Engineer: A methionine sits among the many charged residues of this site on bacterial adenylate kinase, our target.

The target sequence is: MNLIFLGPPGAGKGTQANLLVGTYGIPQISTGDILRSAVANQTSLGITAKSYMDAGSLVPDEVVVGIVNERLAADDCAAGFILDGFPRTVAQADALGGMLQGAGRSIAHVISFEVDYAVLVDRLTGRRMCRACGRGFHVLYDRPSVEGRCDSCGGELYQRDDDKVETIRRRLDVYDEQTVPLKLYYERASLLRKVDALGSIESVSQSIQNIVASR

The starting minibinder is: QEEERDRLRHAYLMRTMRRIARRLRREGEPNVARYLRRARAMPARQLGMFVELQMDFYGIEEDDIATDQ

Backbone model:
């Protein structure tokens, strides 16, 4: 059961990955964790990646894919895995497929967490913070008793610059530019499975389990 | 325009990179000035990958740097 998760920030990928880990006993593999581990363990590829990082350079795709391949060869990945945050480019996706095929393995499903961006924007832009005590509120989901005022201390509530609509729209635009070619790649390979990421944790989990149970 | 969209992406990514840099300075990372210099010179697509790499390697989430006001 070899899975890739795709989705924008805030789409609930982490929550759903944890549920699959609990159900099927397969690990969630994050690019950050494997890079840090390879460097900490001073593997040949980890040392190479560290040298690029220290120079302020991108790590070449063959180095990143090699580190991922070393991680996926571990015994805990024998029944399957969930890749989150990798691949990020079509070149990485193609190299991953080739390495898996060489080991007699393949990706079974690329699960794309689909969310209406209007809803995601509302979720992110509705946050408010108290200037005085730092308590958080939401204009729709966790409203203060008095608009613009903190329930705990009476301080002024404000919207962080990162939660402004213009910033959120730019963050999503960056995500789309990076991800659209990857989605097209996996769709052409008949591996892309879209799930509606809106709804209860249980509903989304059921959609994913229906996908992984099918052929 | 696509060029204007690219410029806006770059500006957003550089703001994100500066927030990462502030955290890394607090943690004593010696290479921060180099990271900022290299990042500033990257086209937007490369900068996006570079920002993601920094966040992955140092275990930084976007919300972690957003709450550092």
């Amino acid at each position: 059961m070899n899975l890739i998760f795709l989705g924008p920030p805030g789409a609930g990928k982490g929550t759903q990955a944890n549920l699959l880990v609990g159900t099927y006993g397969i690990p969630q593999i994050s690019t950050g964790d494997i890079l840090r581990s390879a460097v900490a363990n001073q593997t040949s590829l980890g040392i190479t990646a560290k040298s690029y990082m220290d120079a302020g350079s991108l790590v070449p795709d063959e180095v990143v894919v090699g580190i991922v391949n070393e991680r996926l060869a571990a015994d805990d990945c024998a029944a399957g895995f969930i890749l989150d945050g990798f691949p990020r480019t079509v070149a990485q996706a193609d190299a991953l497929g080739g390495m898996l095929q060489g080991a007699g393995r393949s990706i079974a499903h690329v699960i794309s967490f689909e969310v209406d961006y209007a809803v995601l924007v509302d979720r992110l832009t509705g946050r408010r913070m108290c200037r005085a005590c730092g308590r958080g509120f939401h204009v729709l989901y966790d409203r203060p008793s008095v608009e613009g005022r903190c329930d705990s201390c009476g301080g002024e509530l404000y919207q962080r610059d990162d939660d402004k609509v213009e910033t959120i729209r730019r963050r999503l635009d960056v995500y789309d530019e990076q991800t659209v070619p990857l989605k097209l790649y996996y769709e052409r390979a008949s591996l892309l499975r879209k799930v509606d990421a809106l709804g209860s944790i249980e509903s989304v989990s059921q959609s994913i389990q229906n996908i992984v149970a099918s052929r | 325009q696509e060029e204007e969209r690219d410029r806006l992406r770059h500006a957003y990514l550089m703001r994100t990179m500066r927030r990462i840099a502030r955290r890394l300075r607090r943690e004593g990372e010696p290479n921060v000035a180099r990271y900022l210099r290299r990042a500033r010179a990257m086209p937007a697509r490369q900068l996006g990958m570079f920002v993601e790499l920094q966040m992955d390697f140092y275990g930084i989430e976007e919300d972690d740097i957003a709450t550092d006001q």

Analyst: That is target Met53, which binder helices 2 and 3 approach. All structures and binding outcomes here are computational estimates, and none has been measured.

Engineer: What about p.Phe57Tyr, where binder helix 3 rests on target Val39 and Met53?

Analyst: It is predicted to improve binding, and becomes the parent. Tyrosine keeps those contacts, adds target Leu35 and Arg36, and hydrogen-bonds to Arg36 through its backbone, though binder Tyr35 loses its bond to the Met53 backbone. The ring probably fills this largely nonpolar patch better.

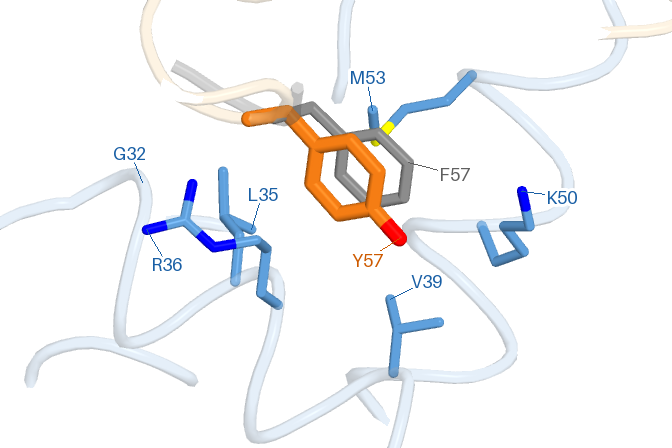
The p.Phe57Tyr substitution near target Leu35, Arg36, Val39 and Met53, with the old side chain gray, the new orange and target residues blue. Only one of the repeated predictions is pictured each time, with dashes for its possible hydrogen bonds; the text follows the consensus of the predictions, so the two can differ.

Engineer: In helix 1, Tyr12 lies against target Thr167, Arg170, Arg171 and Val174, and Leu13 against Val174. What do p.Tyr12Gln and p.Leu13Glu do together?

Analyst: They are predicted to be strongly deleterious, leaving no reliable binding mode. Polar replacements probably cover Val174 poorly, but neither can be blamed individually.

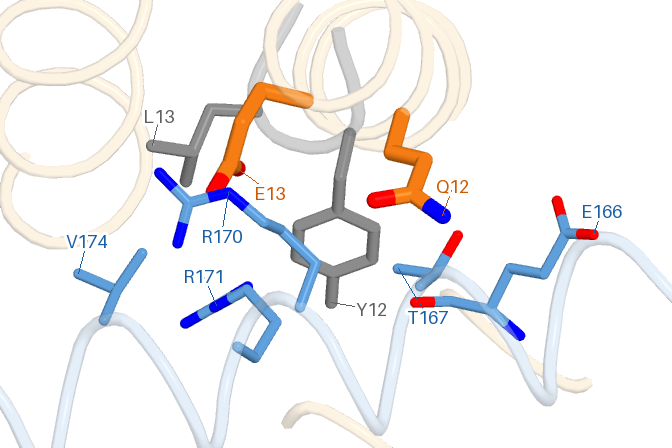
Binder p.Tyr12Gln and p.Leu13Glu beside target Thr167, Arg170, Arg171 and Val174.

Engineer: And p.Met42Thr with p.Gln69Met, both in loops? Met42 grazes target Gly56, and Gln69 hydrogen-bonds to target Tyr158.

Analyst: The variant falls far behind in the prediction, and its placement is uncertain. Methionine cannot replace that polar bond, but such light contacts hardly explain the size of the loss.

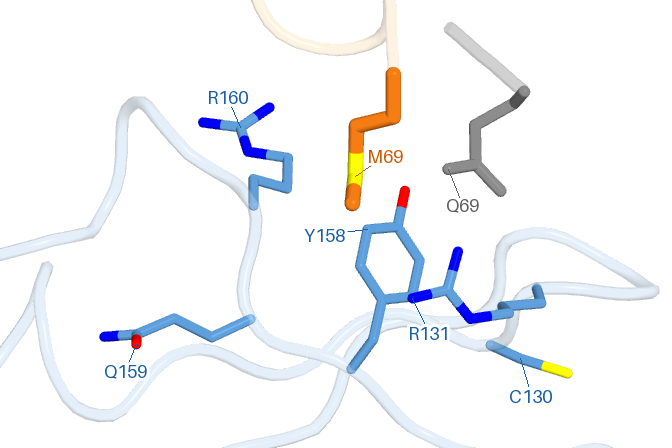
Binder p.Gln69Met near target Tyr158 and Arg160, with the variant laid onto the parent's pose.

Engineer: Take p.Leu8Phe with p.Tyr57Trp. Leu8, in helix 1, touches target Arg170, while Tyr57 covers the Val39 patch.

Analyst: The pair is predicted to destabilize the complex severely. No dependable arrangement emerges, and either larger side chain might crowd its site.

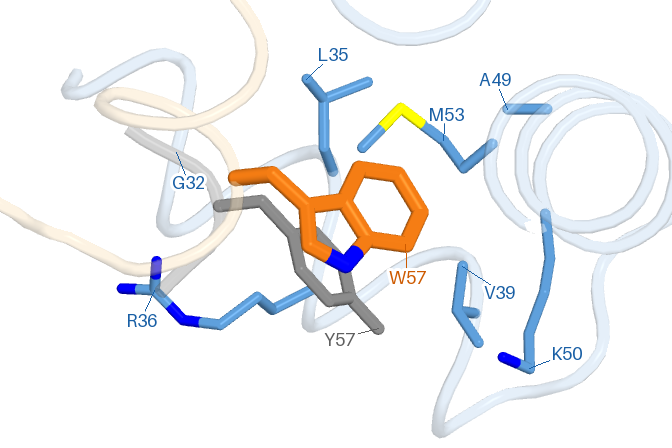
Binder p.Tyr57Trp among target Leu35, Arg36, Val39 and Met53.

Engineer: Asp56, in helix 3, hydrogen-bonds to target Thr31 and Arg36 and forms a salt bridge with Arg88. Loop residue Thr67 brushes target Asp161 and Asp162. What of p.Asp56Leu with p.Thr67Gly?

Analyst: They are predicted to impair binding greatly, and the docking is unresolved. Leucine may suit these polar surroundings badly, or glycine may loosen the tail.

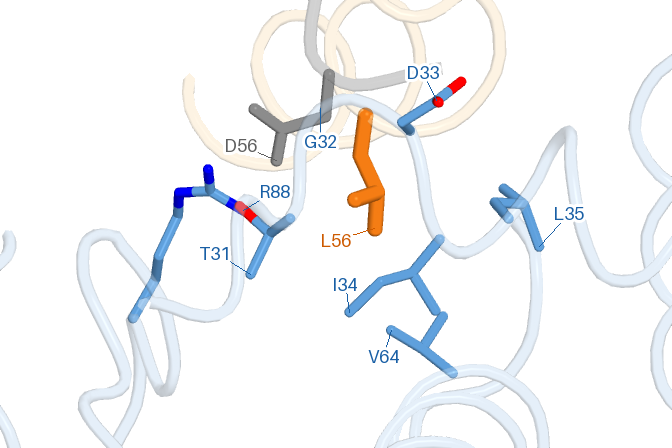
Binder p.Asp56Leu near target Thr31, Gly32 and Arg88.

Engineer: How does p.Tyr57Leu fare, replacing the ring against target Leu35, Arg36, Val39 and Met53?

Analyst: It comes out far behind in the prediction, without a trustworthy pose. Being hydrophobic seems insufficient: the patch probably needs the reach and flat face that phenylalanine and tyrosine share.

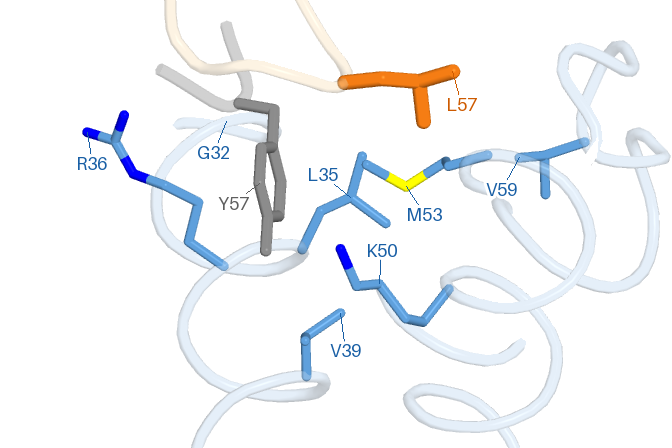
Binder p.Tyr57Leu facing target Leu35, Arg36, Val39 and Met53.

Engineer: What about p.Arg45Ala? This helix 3 arginine forms a salt bridge with target Glu177 and hydrogen-bonds to its backbone.

Analyst: It is predicted to be deleterious. Alanine makes no lasting contact, and losing the charge pairing is the likely cost.

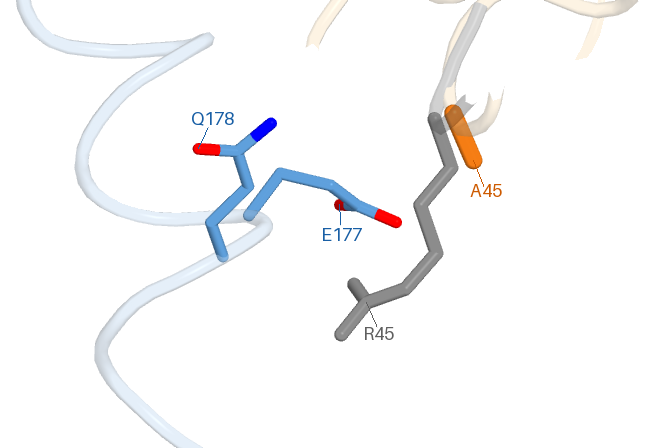
Binder p.Arg45Ala near target Glu177 and Gln178.

Engineer: Consider p.Leu8Trp with p.Leu13Met, at the leucines touching target Arg170 and Val174, respectively.

Analyst: A large destabilization of the complex is predicted. Trp8 reaches both target residues, and Met13 keeps Val174. However, binder Tyr12 loses Arg170, and binder Arg9 trades its salt bridge with target Asp173 for one with Glu177. The substitutions may disturb how helix 1 sits.

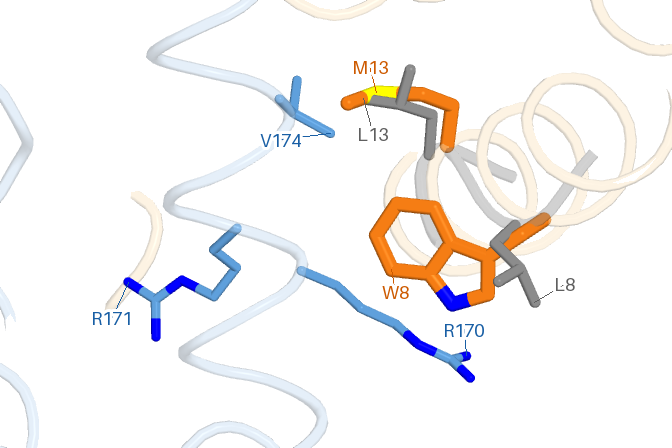
Binder p.Leu8Trp and p.Leu13Met beside target Arg170, Arg171 and Val174.

Engineer: And p.Leu8Tyr with p.Asp56Gln? The old residues meet target Arg170 and target Thr31, Arg36 and Arg88, respectively.

Analyst: This is predicted to impair binding heavily, with no clear pose. Aromatics at binder position 8 may be too bulky, but each comes with another substitution, so that remains a suspicion.

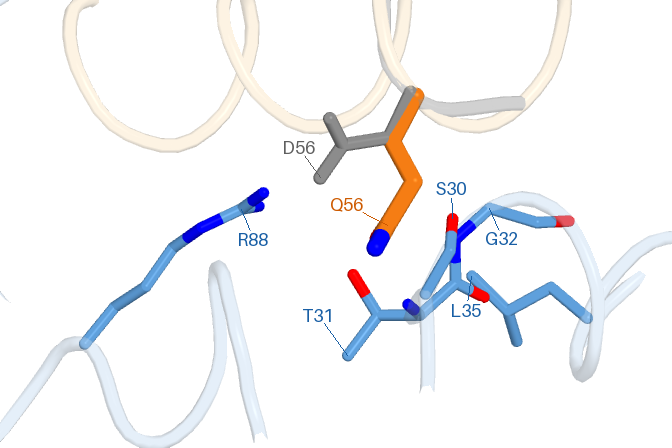
Binder p.Asp56Gln near target Thr31 and Arg88, with the variant laid onto the parent's pose.

Engineer: What does p.Leu13Phe do alone, at the contact with target Val174?

Analyst: It is predicted to be highly deleterious, and the binder has no convincing placement. Given the glutamate and methionine variants too, this spot seems to suit leucine's compact, branched, nonpolar shape.

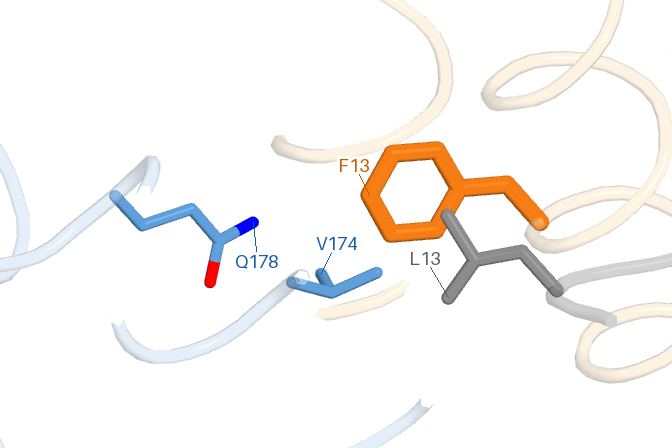
Binder p.Leu13Phe beside target Val174 and Gln178.

Engineer: How about p.Tyr35Trp with p.Met49Gln? Tyr35, in helix 2, lies on target Asp54 and Gly56, and Met49, in helix 3, on target Leu58.

Analyst: Together they are predicted to stabilize the complex, and both enter the parent. Trp35 keeps the old contacts, adds target Met53, and hydrogen-bonds to the backbones of Met53 and Asp54. Gln49 still touches Leu58. An indole plausibly suits this exposed backbone, though the credit cannot be divided.

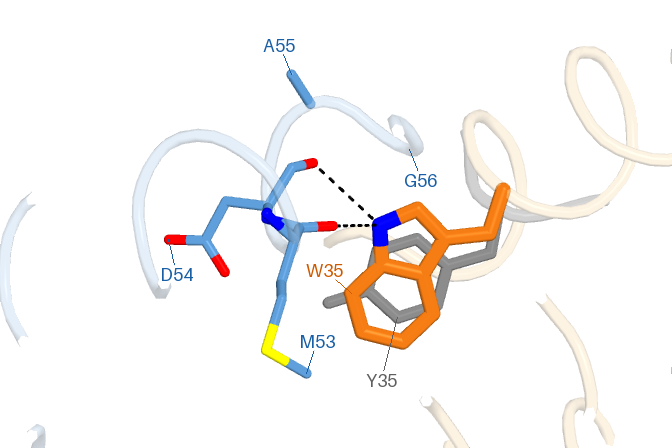
Binder p.Tyr35Trp against target Met53, Asp54, Ala55 and Gly56.

Engineer: In helix 1, Arg5 pairs with target Asp173 but sits near Arg170's like charge, and Arg19 pairs with target Asp162. What follows from p.Arg5Gln with p.Arg19Val?

Analyst: They come out behind in the prediction. Gln5 hydrogen-bonds to Arg170, while Val19 has no stable contact. Binder Asp63 also loses its salt bridge to target Arg160. The lost charge pairs probably outweigh the new bond.

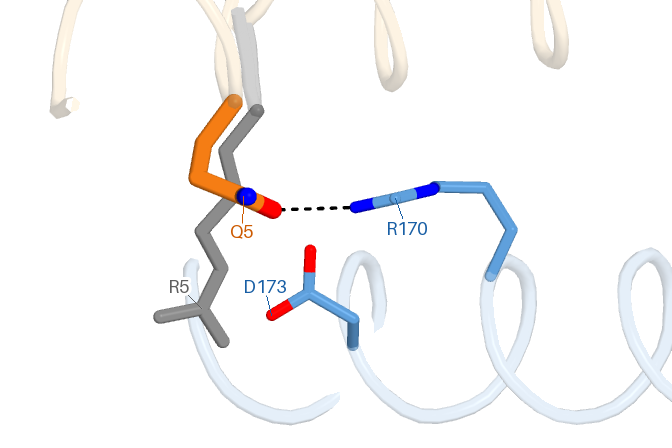
Binder p.Arg5Gln near target Arg170 and Asp173.

Engineer: And p.Gln46Tyr with p.Asp56Ser, both in helix 3? Gln46 touches target Leu58, and Asp56 holds target Arg36 and Arg88.

Analyst: The combination is predicted to be neutral, so the parent stays. Tyr46 keeps Leu58. Ser56 loses the Arg88 salt bridge, retains its backbone bond to Arg36 and hydrogen-bonds to the backbone of target Gly32, which may compensate.

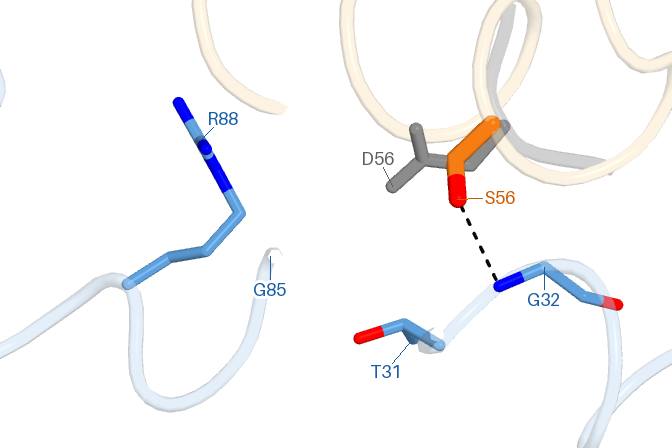
Binder p.Asp56Ser near target Thr31, Gly32 and Arg88.

Engineer: What about p.Asp56Arg, reversing the charge paired with target Arg88?

Analyst: That too is predicted to be neutral. Arg56 keeps the backbone bond to Arg36 and touches target Gly85, despite nearing positively charged target Lys13, while binder Gln49 leaves Leu58. The salt bridge appears dispensable, so its loss alone is unlikely to explain the leucine and glutamine variants.

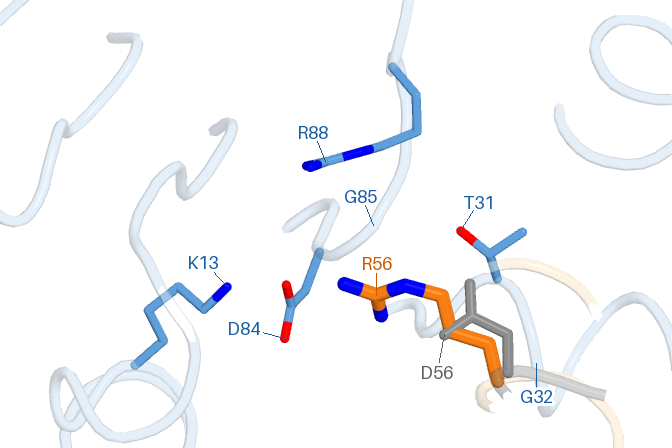
Binder p.Asp56Arg among target Lys13, Gly85 and Arg88.

Engineer: Arg38, in helix 2, covers target Gly56 and hydrogen-bonds to Ser57 and the Ala55 backbone. What does p.Arg38Met do?

Analyst: It comes out level in the prediction and is not kept. Methionine retains only the Gly56 contact, suggesting that those hydrogen bonds add little.

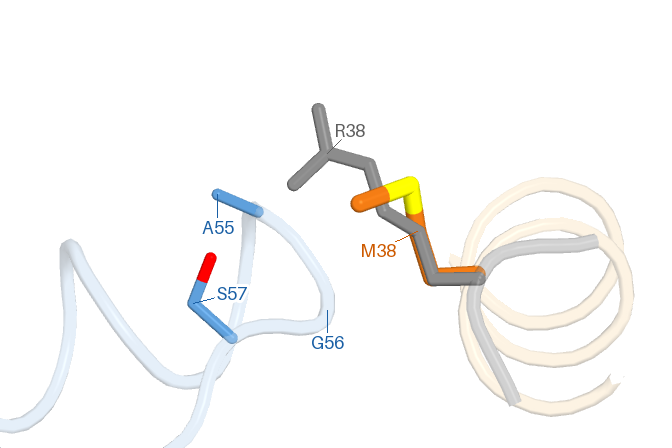
Binder p.Arg38Met beside target Ala55, Gly56 and Ser57.

Engineer: And p.Tyr57Gln, at the ring covering target Leu35, Arg36, Val39 and Met53?

Analyst: It is predicted to impair binding sharply, leaving the pose undetermined. A flexible amide probably cannot cover the patch as the ring does.

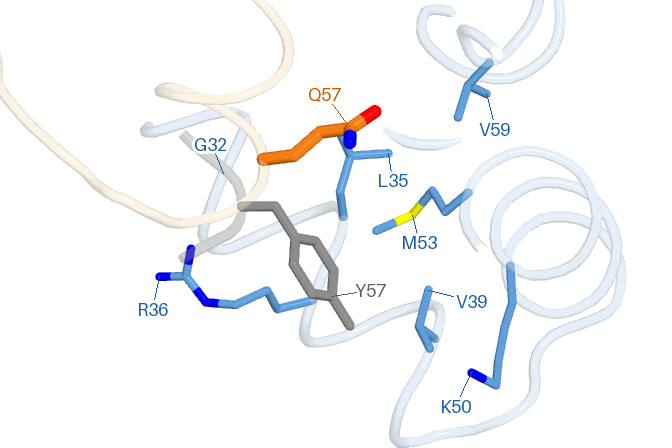
Binder p.Tyr57Gln facing target Leu35, Arg36, Val39 and Met53.

Engineer: What about p.Gln54Leu, at a helix 3 position that only skims target Met53?

Analyst: It is predicted to be beneficial, giving a new parent. Leucine still only skims Met53. Binder Tyr57 gains target Lys50, while Trp35 loses its packing against target Asp54 and Gly56. These contacts explain little; leucine may steady the binder's own helices.

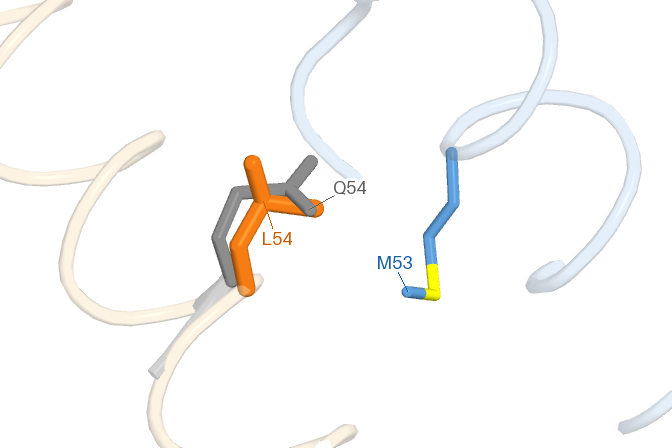
Binder p.Gln54Leu near target Met53.

Engineer: How do p.Gln1Ser and p.Thr67Asp fare? Gln1, at the N-terminus, has no persistent contact, and Thr67 grazes target Asp162.

Analyst: They are predicted to leave binding about unchanged, and are not kept. Ser1 stays free, and Asp67 nears the like charge of target Asp161, which a mobile tail may tolerate.

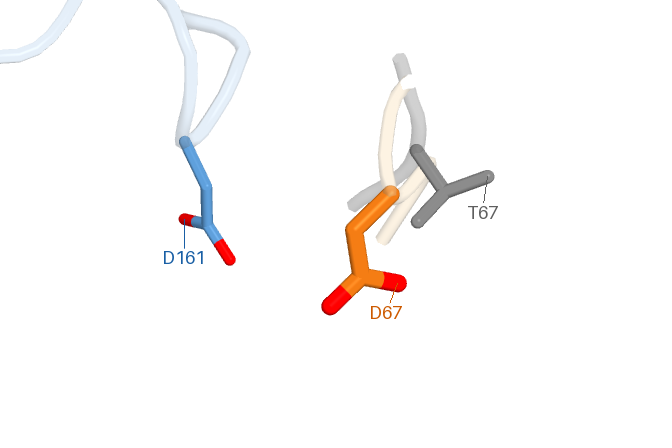
Binder p.Thr67Asp near target Asp161.

Engineer: Which design is best overall?

Analyst: The one carrying p.Tyr35Trp, p.Met49Gln, p.Gln54Leu and p.Phe57Tyr. It comes out far ahead of the start in the prediction, with a confidently modelled interface.

Its sequence is: QEEERDRLRHAYLMRTMRRIARRLRREGEPNVARWLRRARAMPARQLGQFVELLMDYYGIEEDDIATDQ

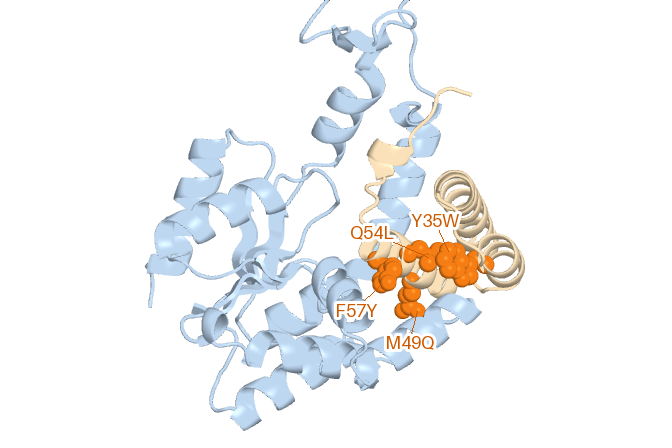
The final complex, with the target pale blue, the binder pale orange and side chains that differ from the start as orange spheres.

Engineer: So what does this target want from a binder?

Analyst: The predictions favor tyrosine at binder position 57, over target Leu35, Arg36, Val39 and Met53, and Leu13 against target Val174, with Tyr12 and Leu8 kept alongside. They favor Trp35 at the backbone of target Met53 and Asp54, tested only together with Gln49, and leucine at binder position 54. Arg45 is worth keeping for target Glu177, although that contact is absent from the final model, and so is the Arg5 and Arg19 pair, for target Asp173 and Asp162. Binder positions 38 and 56 tolerate some changes of charge.

The predictions argue against leucine or glutamine at binder position 57, phenylalanine at 13, and stripping arginines that face target acids. Less certainly, they disfavor aromatics at binder position 8 and polar replacements at 12 and 13.